User: A phenylalanine is the only aromatic residue at this site on the target, a bacterial stress responsive A/B barrel domain. How does a nanobody meet it?

Target: MKHYIIAKFKDRDDTEKLLPEIKALFQKTLNIKGIESVIIHKSNSTRDNRYSIMIEMNLSPEGLENFDASEVHKEWKATYGDRLESKAIFDCD

Starting nanobody: QVQLQESGGGVVGPGGSLRLACAFSGRTGGLDEAAWFRQTPGEERDFVAAIKLSTGSTSYGDFVEGRFTITRDNAKNTVNLQMNFLKPEDTADYYCAAMEEDDGVLRYDYWGQGTQVTVSS

Backbone model:
Amino acid sequence: MKHYIIAKFKDRDDTEKLLPEIKALFQKTLNIKGIESVIIHKSNSTRDNRYSIMIEMNLSPEGLENFDASEVHKEWKATYGDRLESKAIFDCD
Amino acid sequence: QVQLQESGGGVVGPGGSLRLACAFSGRTGGLDEAAWFRQTPGEERDFVAAIKLSTGSTSYGDFVEGRFTITRDNAKNTVNLQMNFLKPEDTADYYCAAMEEDDGVLRYDYWGQGTQVTVSS
């Protein structure tokens, strides 16, 4: 299944600045049972009503449970949560 | 373009030790990270250990509990897993994997054939 984390930063400049460290953080999810791959899509738009990044995780149902409980998920929320204007979650096959 | 070959698997008693080796061949200069995974029938592959090939920085699965050590030898294009204090629950097929430097996709791109580790009581 695919798990999408779609995030909009309060400061648009954070997209470029934070992307390398967000990639390094999510690379650690490959160490979680049930995670197959991660792709971080950067928005190519300057329009105000667009999200900044979309994190695409290919994972099993067990992988999603393990990610939700992981230190990576905790760090994502703790380090970046206050920088987000909005966040959406989308799950599909 | 990259081939991985595991060796060192076998049968040991509880509390025993094994040393697994992974040899890389082909165009290895673009590899970023190497890892060991293990798998038992009917389960998903489980993470054992990883090492960043450029820095030597390591990480381990929670079940390792300090018993395993991953090391690299960049001159020989090898990565090793020293396994100590083996338990019956460590019985699995062990796979070496490698990831190329990221340009957009975070995934282990290359996999070996696996080497069986059996810990019998």

Model: That residue is F26, in a target helix with K23, Q27 and L30, beside a strand running through S37 to I40. The binder's CDR3 spans both, with L106 against F26, while its framework reaches target N31, K33 and S60. Numbering is sequential along each chain, not an antibody scheme. All structures and binding effects here are computed, not measured.

User: Each step mutates the baseline, the best binder so far. True or false: D to W at position 102 with R to M at position 107 changes predicted binding very little.

Model: False; predicted binding deteriorates sharply. In CDR3, D102 grazes target K23 and R107 rests on target S37. The variant has no reliable pose, so its contacts cannot explain the loss.

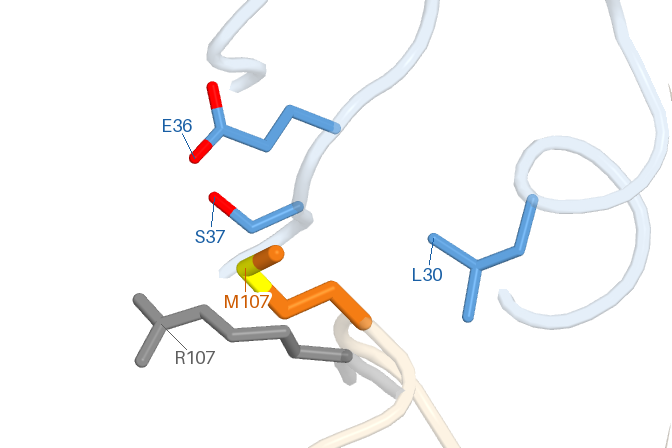
R to M at position 107 on the baseline pose, near target L30, E36 and S37, with old side chains gray, new ones orange and target residues blue. Each close-up shows one of several predicted models, with close polar atoms joined by dashes; the description keeps to bonds found in a majority of the models.

User: Do E to Y at position 33 and M to S at position 99 reduce predicted affinity?

Model: Yes, they reduce it. In CDR1, Y33 packs against target Q27 where E33 makes a hydrogen bond. In CDR3, M99 covers target Q27 and L30, but serine, probably too short, only brushes Q27. Binder L106 also loses Q27.

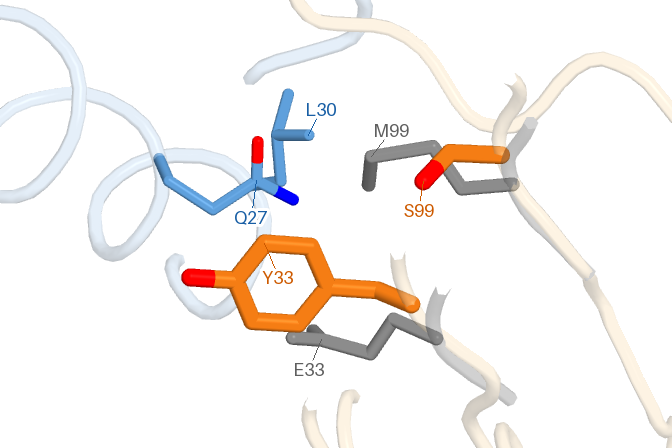
M to S at position 99 and E to Y at position 33, with target Q27 and L30.

User: Do D to E at position 102 and Y to N at position 108 improve modelled complementarity?

Model: No, predicted binding worsens greatly, and no dependable pose emerges. Glutamate keeps the charge near target K23, whereas asparagine removes the CDR3 ring lying on target L30, plausibly the costlier change.

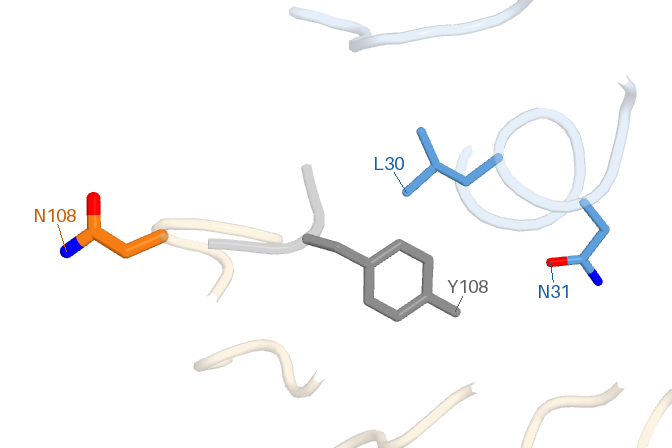
Y to N at position 108 on the baseline pose, near target L30 and N31.

User: True or false: M to G at position 99 with V to W at position 105 barely affects predicted binding.

Model: False; it falls steeply, with no trustworthy pose. Glycine has no side chain to cover target Q27 and L30, and tryptophan may be too bulky where V105 meets target I39.

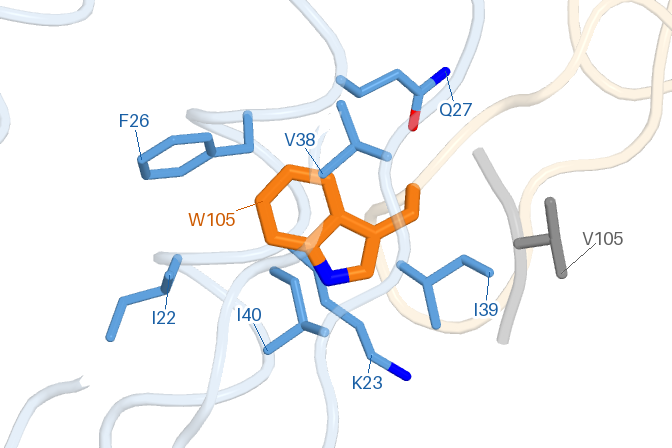
V to W at position 105 on the baseline pose, near target F26, V38, I39 and I40.

User: Do D to N at position 32 and R to H at position 107 lower the expected affinity?

Model: Yes, greatly. D32, in CDR1, only skims target Q27, and histidine lacks the reach of the arginine lying on target S37. Without a credible pose, the cause stays open.

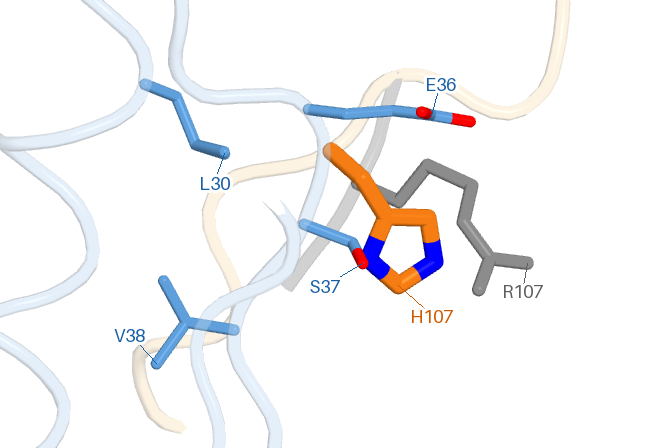
R to H at position 107 on the baseline pose, near target E36, S37 and V38.

User: Do G to S at position 29 and M to N at position 99 improve the modelled fit?

Model: No, predicted binding is much worse and the pose is uncertain. G29, in CDR1, has no lasting target contact. Asparagine shortens the side chain facing target Q27 and L30, which may matter more.

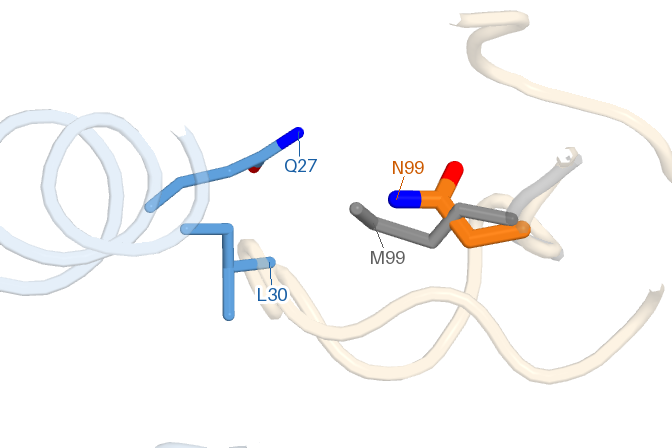
M to N at position 99 on the baseline pose, near target Q27 and L30.

User: True or false: D to E at position 32, D to N at position 102 and G to L at position 104 leave predicted binding about the same.

Model: False; it improves, and all three enter the baseline. Each original residue makes only glancing contact. Now the longer E32 forms a salt bridge with target K23 and a hydrogen bond to Q27. N102 makes a backbone hydrogen bond to K23, which binder L106 now also touches. L104 packs against hydrophobic target L19 and I40 and pairs backbones with I40, tying CDR3 to the strand. The three share the credit.

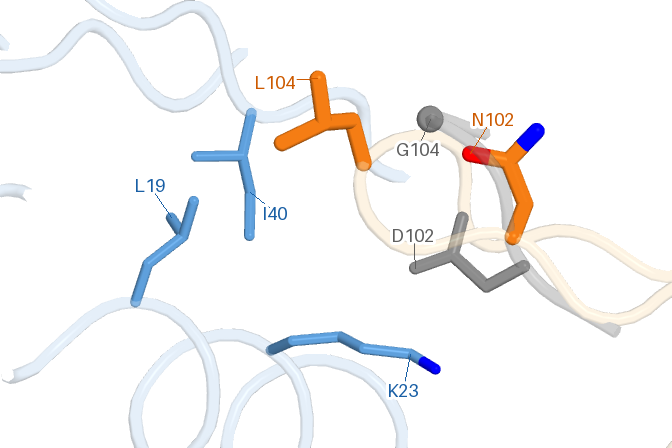
G to L at position 104 and D to N at position 102, with target L19, K23 and I40.

User: Do M to H at position 99, L to F at position 104 and L to I at position 106 reduce predicted affinity?

Model: Yes, and the baseline stays. H99 trades packing on target Q27 for a hydrogen bond, while binder E32 loses its own. I106 keeps leucine's contacts and adds target L30. F104 retains the backbone bond but stops packing on target L19 and I40, suggesting that a flat ring fits less well.

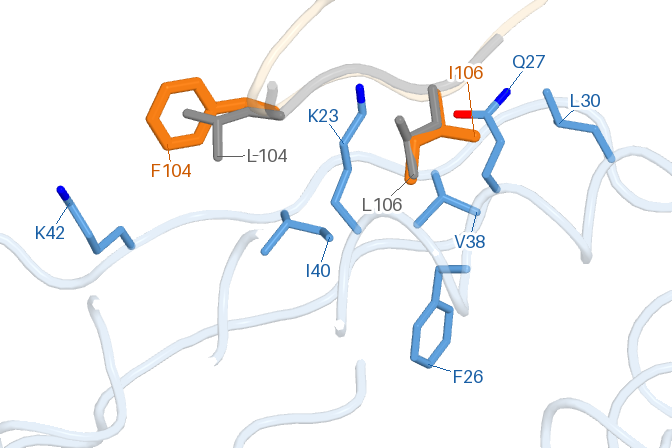
L to I at position 106 and L to F at position 104, with target F26, L30, V38 and I40.

User: Do E to T at position 33 and M to Q at position 99 improve computed complementarity?

Model: Yes, predicted binding improves, and both carry forward. Position 33 by now only grazes target Q27, with either residue. Glutamine offers roughly methionine's reach with an amide tip, turning packing on Q27 into a hydrogen bond. Binder S59, in CDR2, regains a hydrogen bond to target N31, though E32 and L106 lose their Q27 contacts.

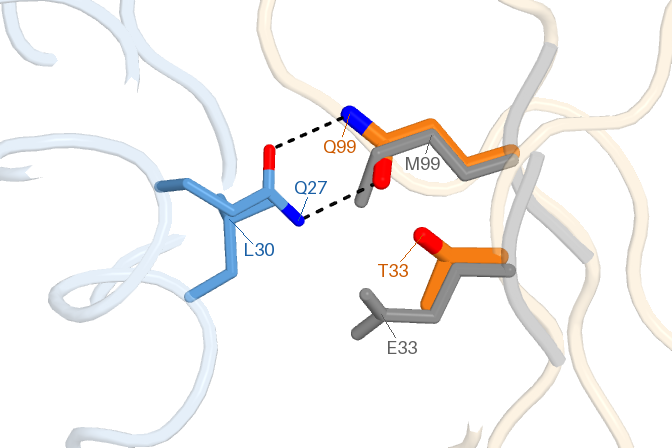
M to Q at position 99 and E to T at position 33, with target Q27 and L30.

User: True or false: D to E at position 103 with L to M at position 106 hardly changes predicted binding.

Model: False; it improves, and both join the baseline. Either acid at 103 just brushes target K23. M106 keeps leucine's packing on target K23, F26 and V38 and its backbone bond to V38, and adds Q27, L30 and I40. Its flexible chain seems to fill the space between helix and strand better, although the mutations are not tested separately.

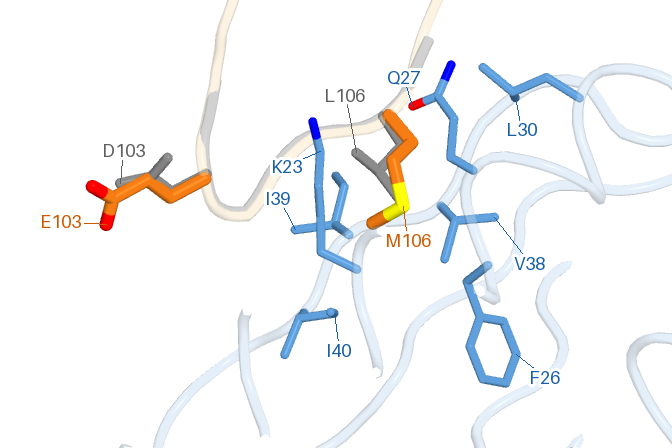
L to M at position 106 and D to E at position 103, with target F26, Q27, L30, V38 and I40.

User: Do L to V at position 104, V to I at position 105 and R to M at position 107 reduce expected affinity?

Model: Yes, sharply. I105 and M107 still meet target I39 and S37, but the shorter V104 gives up packing on target L19, I40 and K42, along with the backbone bond. Binder E32 loses its salt bridge and M106 leaves target F26. A new backbone bond from E103 to target K23 apparently cannot compensate.

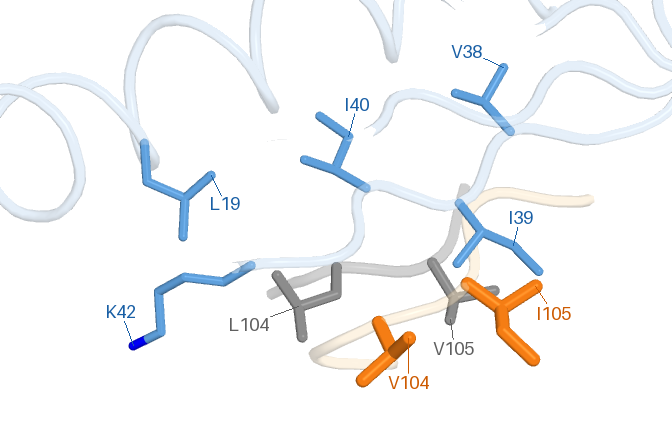
L to V at position 104 and V to I at position 105, with target L19, I39, I40 and K42.

User: Do L to F at position 104 and V to T at position 105 improve the modelled interface?

Model: No, predicted binding worsens greatly. F104 keeps target L19 and the backbone bond but loses packing on I40 and K42. T105 still touches target I39, though its hydroxyl probably suits that greasy neighbor poorly. Framework D46 also slips off target K33.

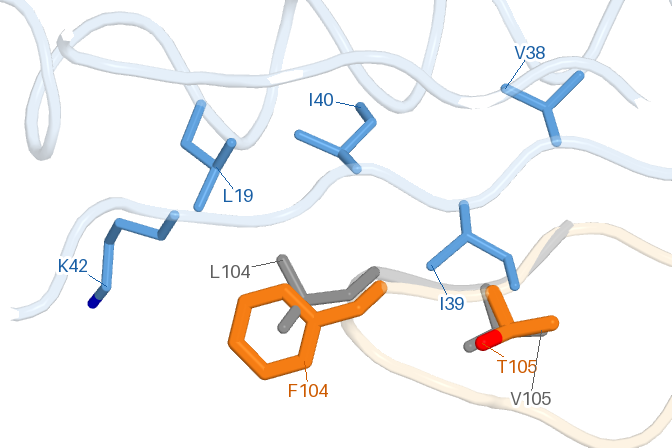
L to F at position 104 and V to T at position 105, with target L19, I39, I40 and K42.

User: True or false: L to F at position 104 with M to K at position 106 has little predicted effect.

Model: False; computed binding deteriorates severely, with no convincing pose. Other F104 variants keep a pose, which casts suspicion on lysine. It would put a charge among hydrophobic target F26, L30 and V38, close to the positive K23.

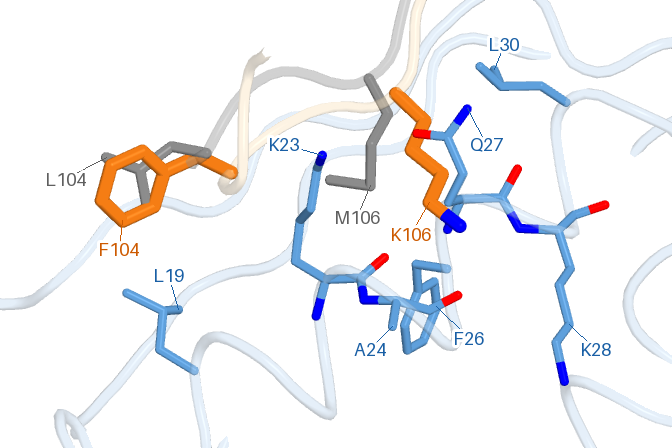
M to K at position 106 and L to F at position 104 on the baseline pose, near target L19, K23, F26 and L30.

User: Do S to G at position 59 and Q to N at position 99 reduce predicted affinity?

Model: Yes, by a wide margin. Two hydrogen bonds disappear: glycine lacks the hydroxyl that meets target N31, and asparagine, one carbon shorter than glutamine, scarcely reaches target Q27.

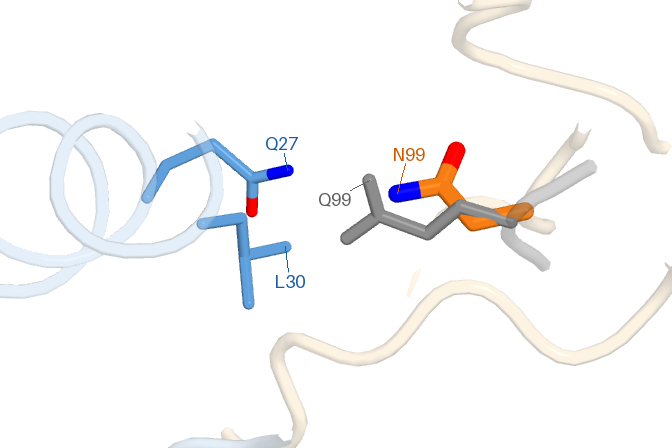
Q to N at position 99, with target Q27 and L30.

User: Do L to A at position 104 and Y to T at position 108 improve modelled complementarity?

Model: No, predicted binding drops steeply and no reliable pose remains. Both side chains shrink, presumably uncovering target L19, I40 and K42 on one side and L30 on the other.

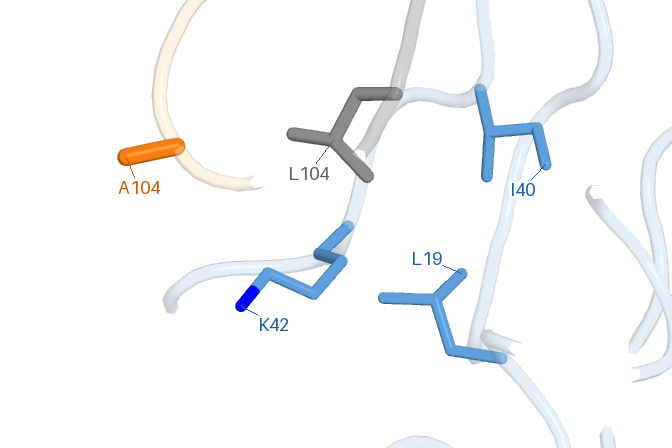
L to A at position 104 on the baseline pose, near target L19, I40 and K42.

User: True or false: L to G at position 104 with M to F at position 106 changes predicted binding very little.

Model: False; it deteriorates greatly. Both backbone bonds survive, but G104 loses all of leucine's packing, and the rigid F106 misses target F26 and I40. Binder E32 and N102 lose their bonds to target K23, and Q99 its bond to Q27. Backbone pairing alone appears insufficient.

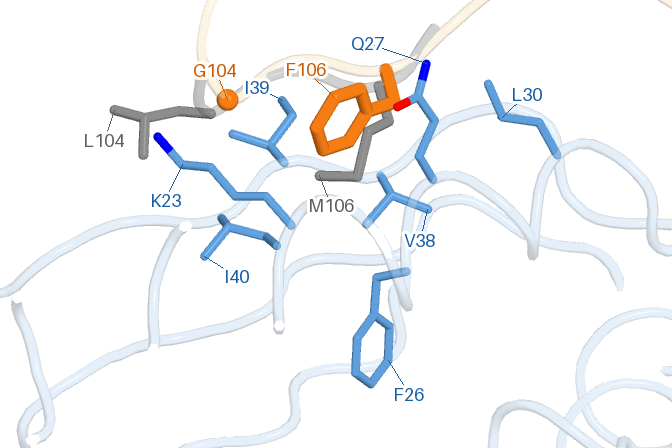
M to F at position 106 and L to G at position 104, with target K23, F26, V38 and I40.

User: Do V to A at position 105 and Y to L at position 108 lower computed affinity?

Model: Yes, substantially. Alanine only skims target I39, where valine packs against it. L108 still meets target L30, but binder S59 loses its bond to target N31. Lost hydrophobic bulk may explain the drop.

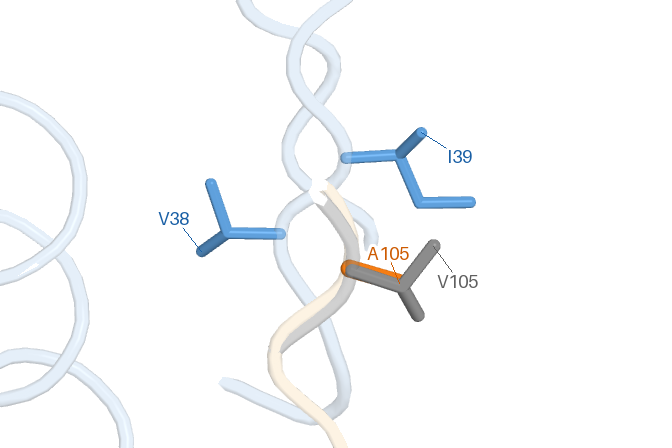
V to A at position 105, with target V38 and I39.

User: Do L to M at position 104 and Y to S at position 108 improve the predicted fit?

Model: No, predicted binding is far worse, without a dependable pose. Methionine keeps a hydrophobic chain for target L19 and I40, while serine removes the ring over target L30. That loss is the likelier cause, but it is not isolated.

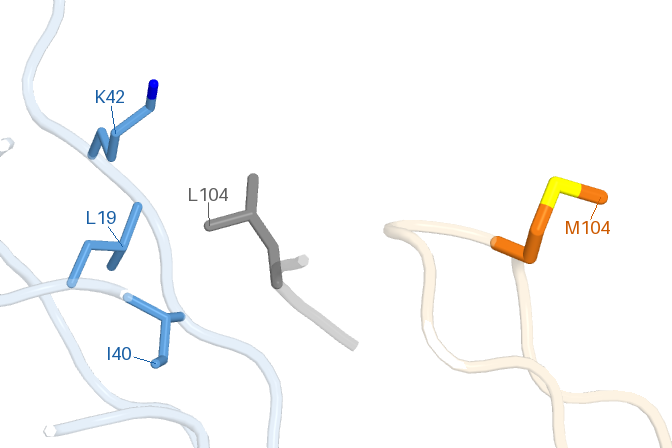
L to M at position 104 on the baseline pose, near target L19, I40 and K42.

User: Which design comes out best?

Model: The baseline carrying E32, T33, Q99, N102, E103, L104 and M106. Its modelled interface is confident, and it is predicted to bind far better than the start.

Final nanobody: QVQLQESGGGVVGPGGSLRLACAFSGRTGGLETAAWFRQTPGEERDFVAAIKLSTGSTSYGDFVEGRFTITRDNAKNTVNLQMNFLKPEDTADYYCAAQEENELVMRYDYWGQGTQVTVSS

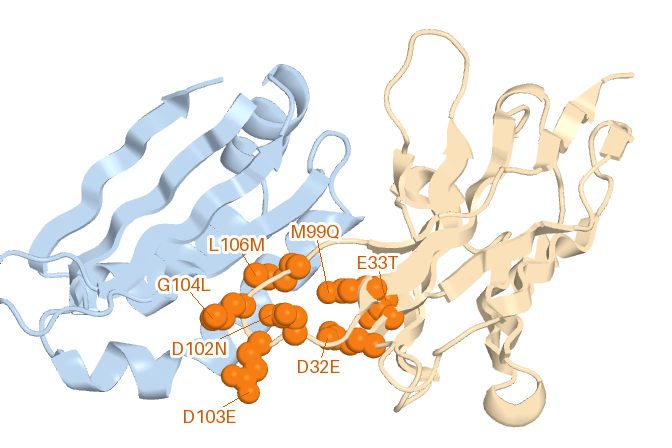
The whole final complex, with the target pale blue, the binder pale orange and the mutated side chains as orange spheres.

User: What does this target want from a binder?

Model: The predictions favor a CDR3 that pairs backbones with target V38 and I40 and lays hydrophobic side chains alongside. That means leucine at 104 for target L19 and I40, valine at 105 for I39, flexible methionine at 106 for the space around F26, and tyrosine at 108 for L30, with R107 kept over S37.

Around that core, they favor polar groups with enough reach: binder E32 for target K23, Q99 for Q27 and S59 for N31, plus the framework salt bridge from E43 to target K33.

They disfavor short residues at 99, shrinking or aromatic replacements at 104, a charge or ring at 106, and replacing V105, R107 or Y108 with the residues tried. Because mutations always come in groups here, each single preference remains an inference.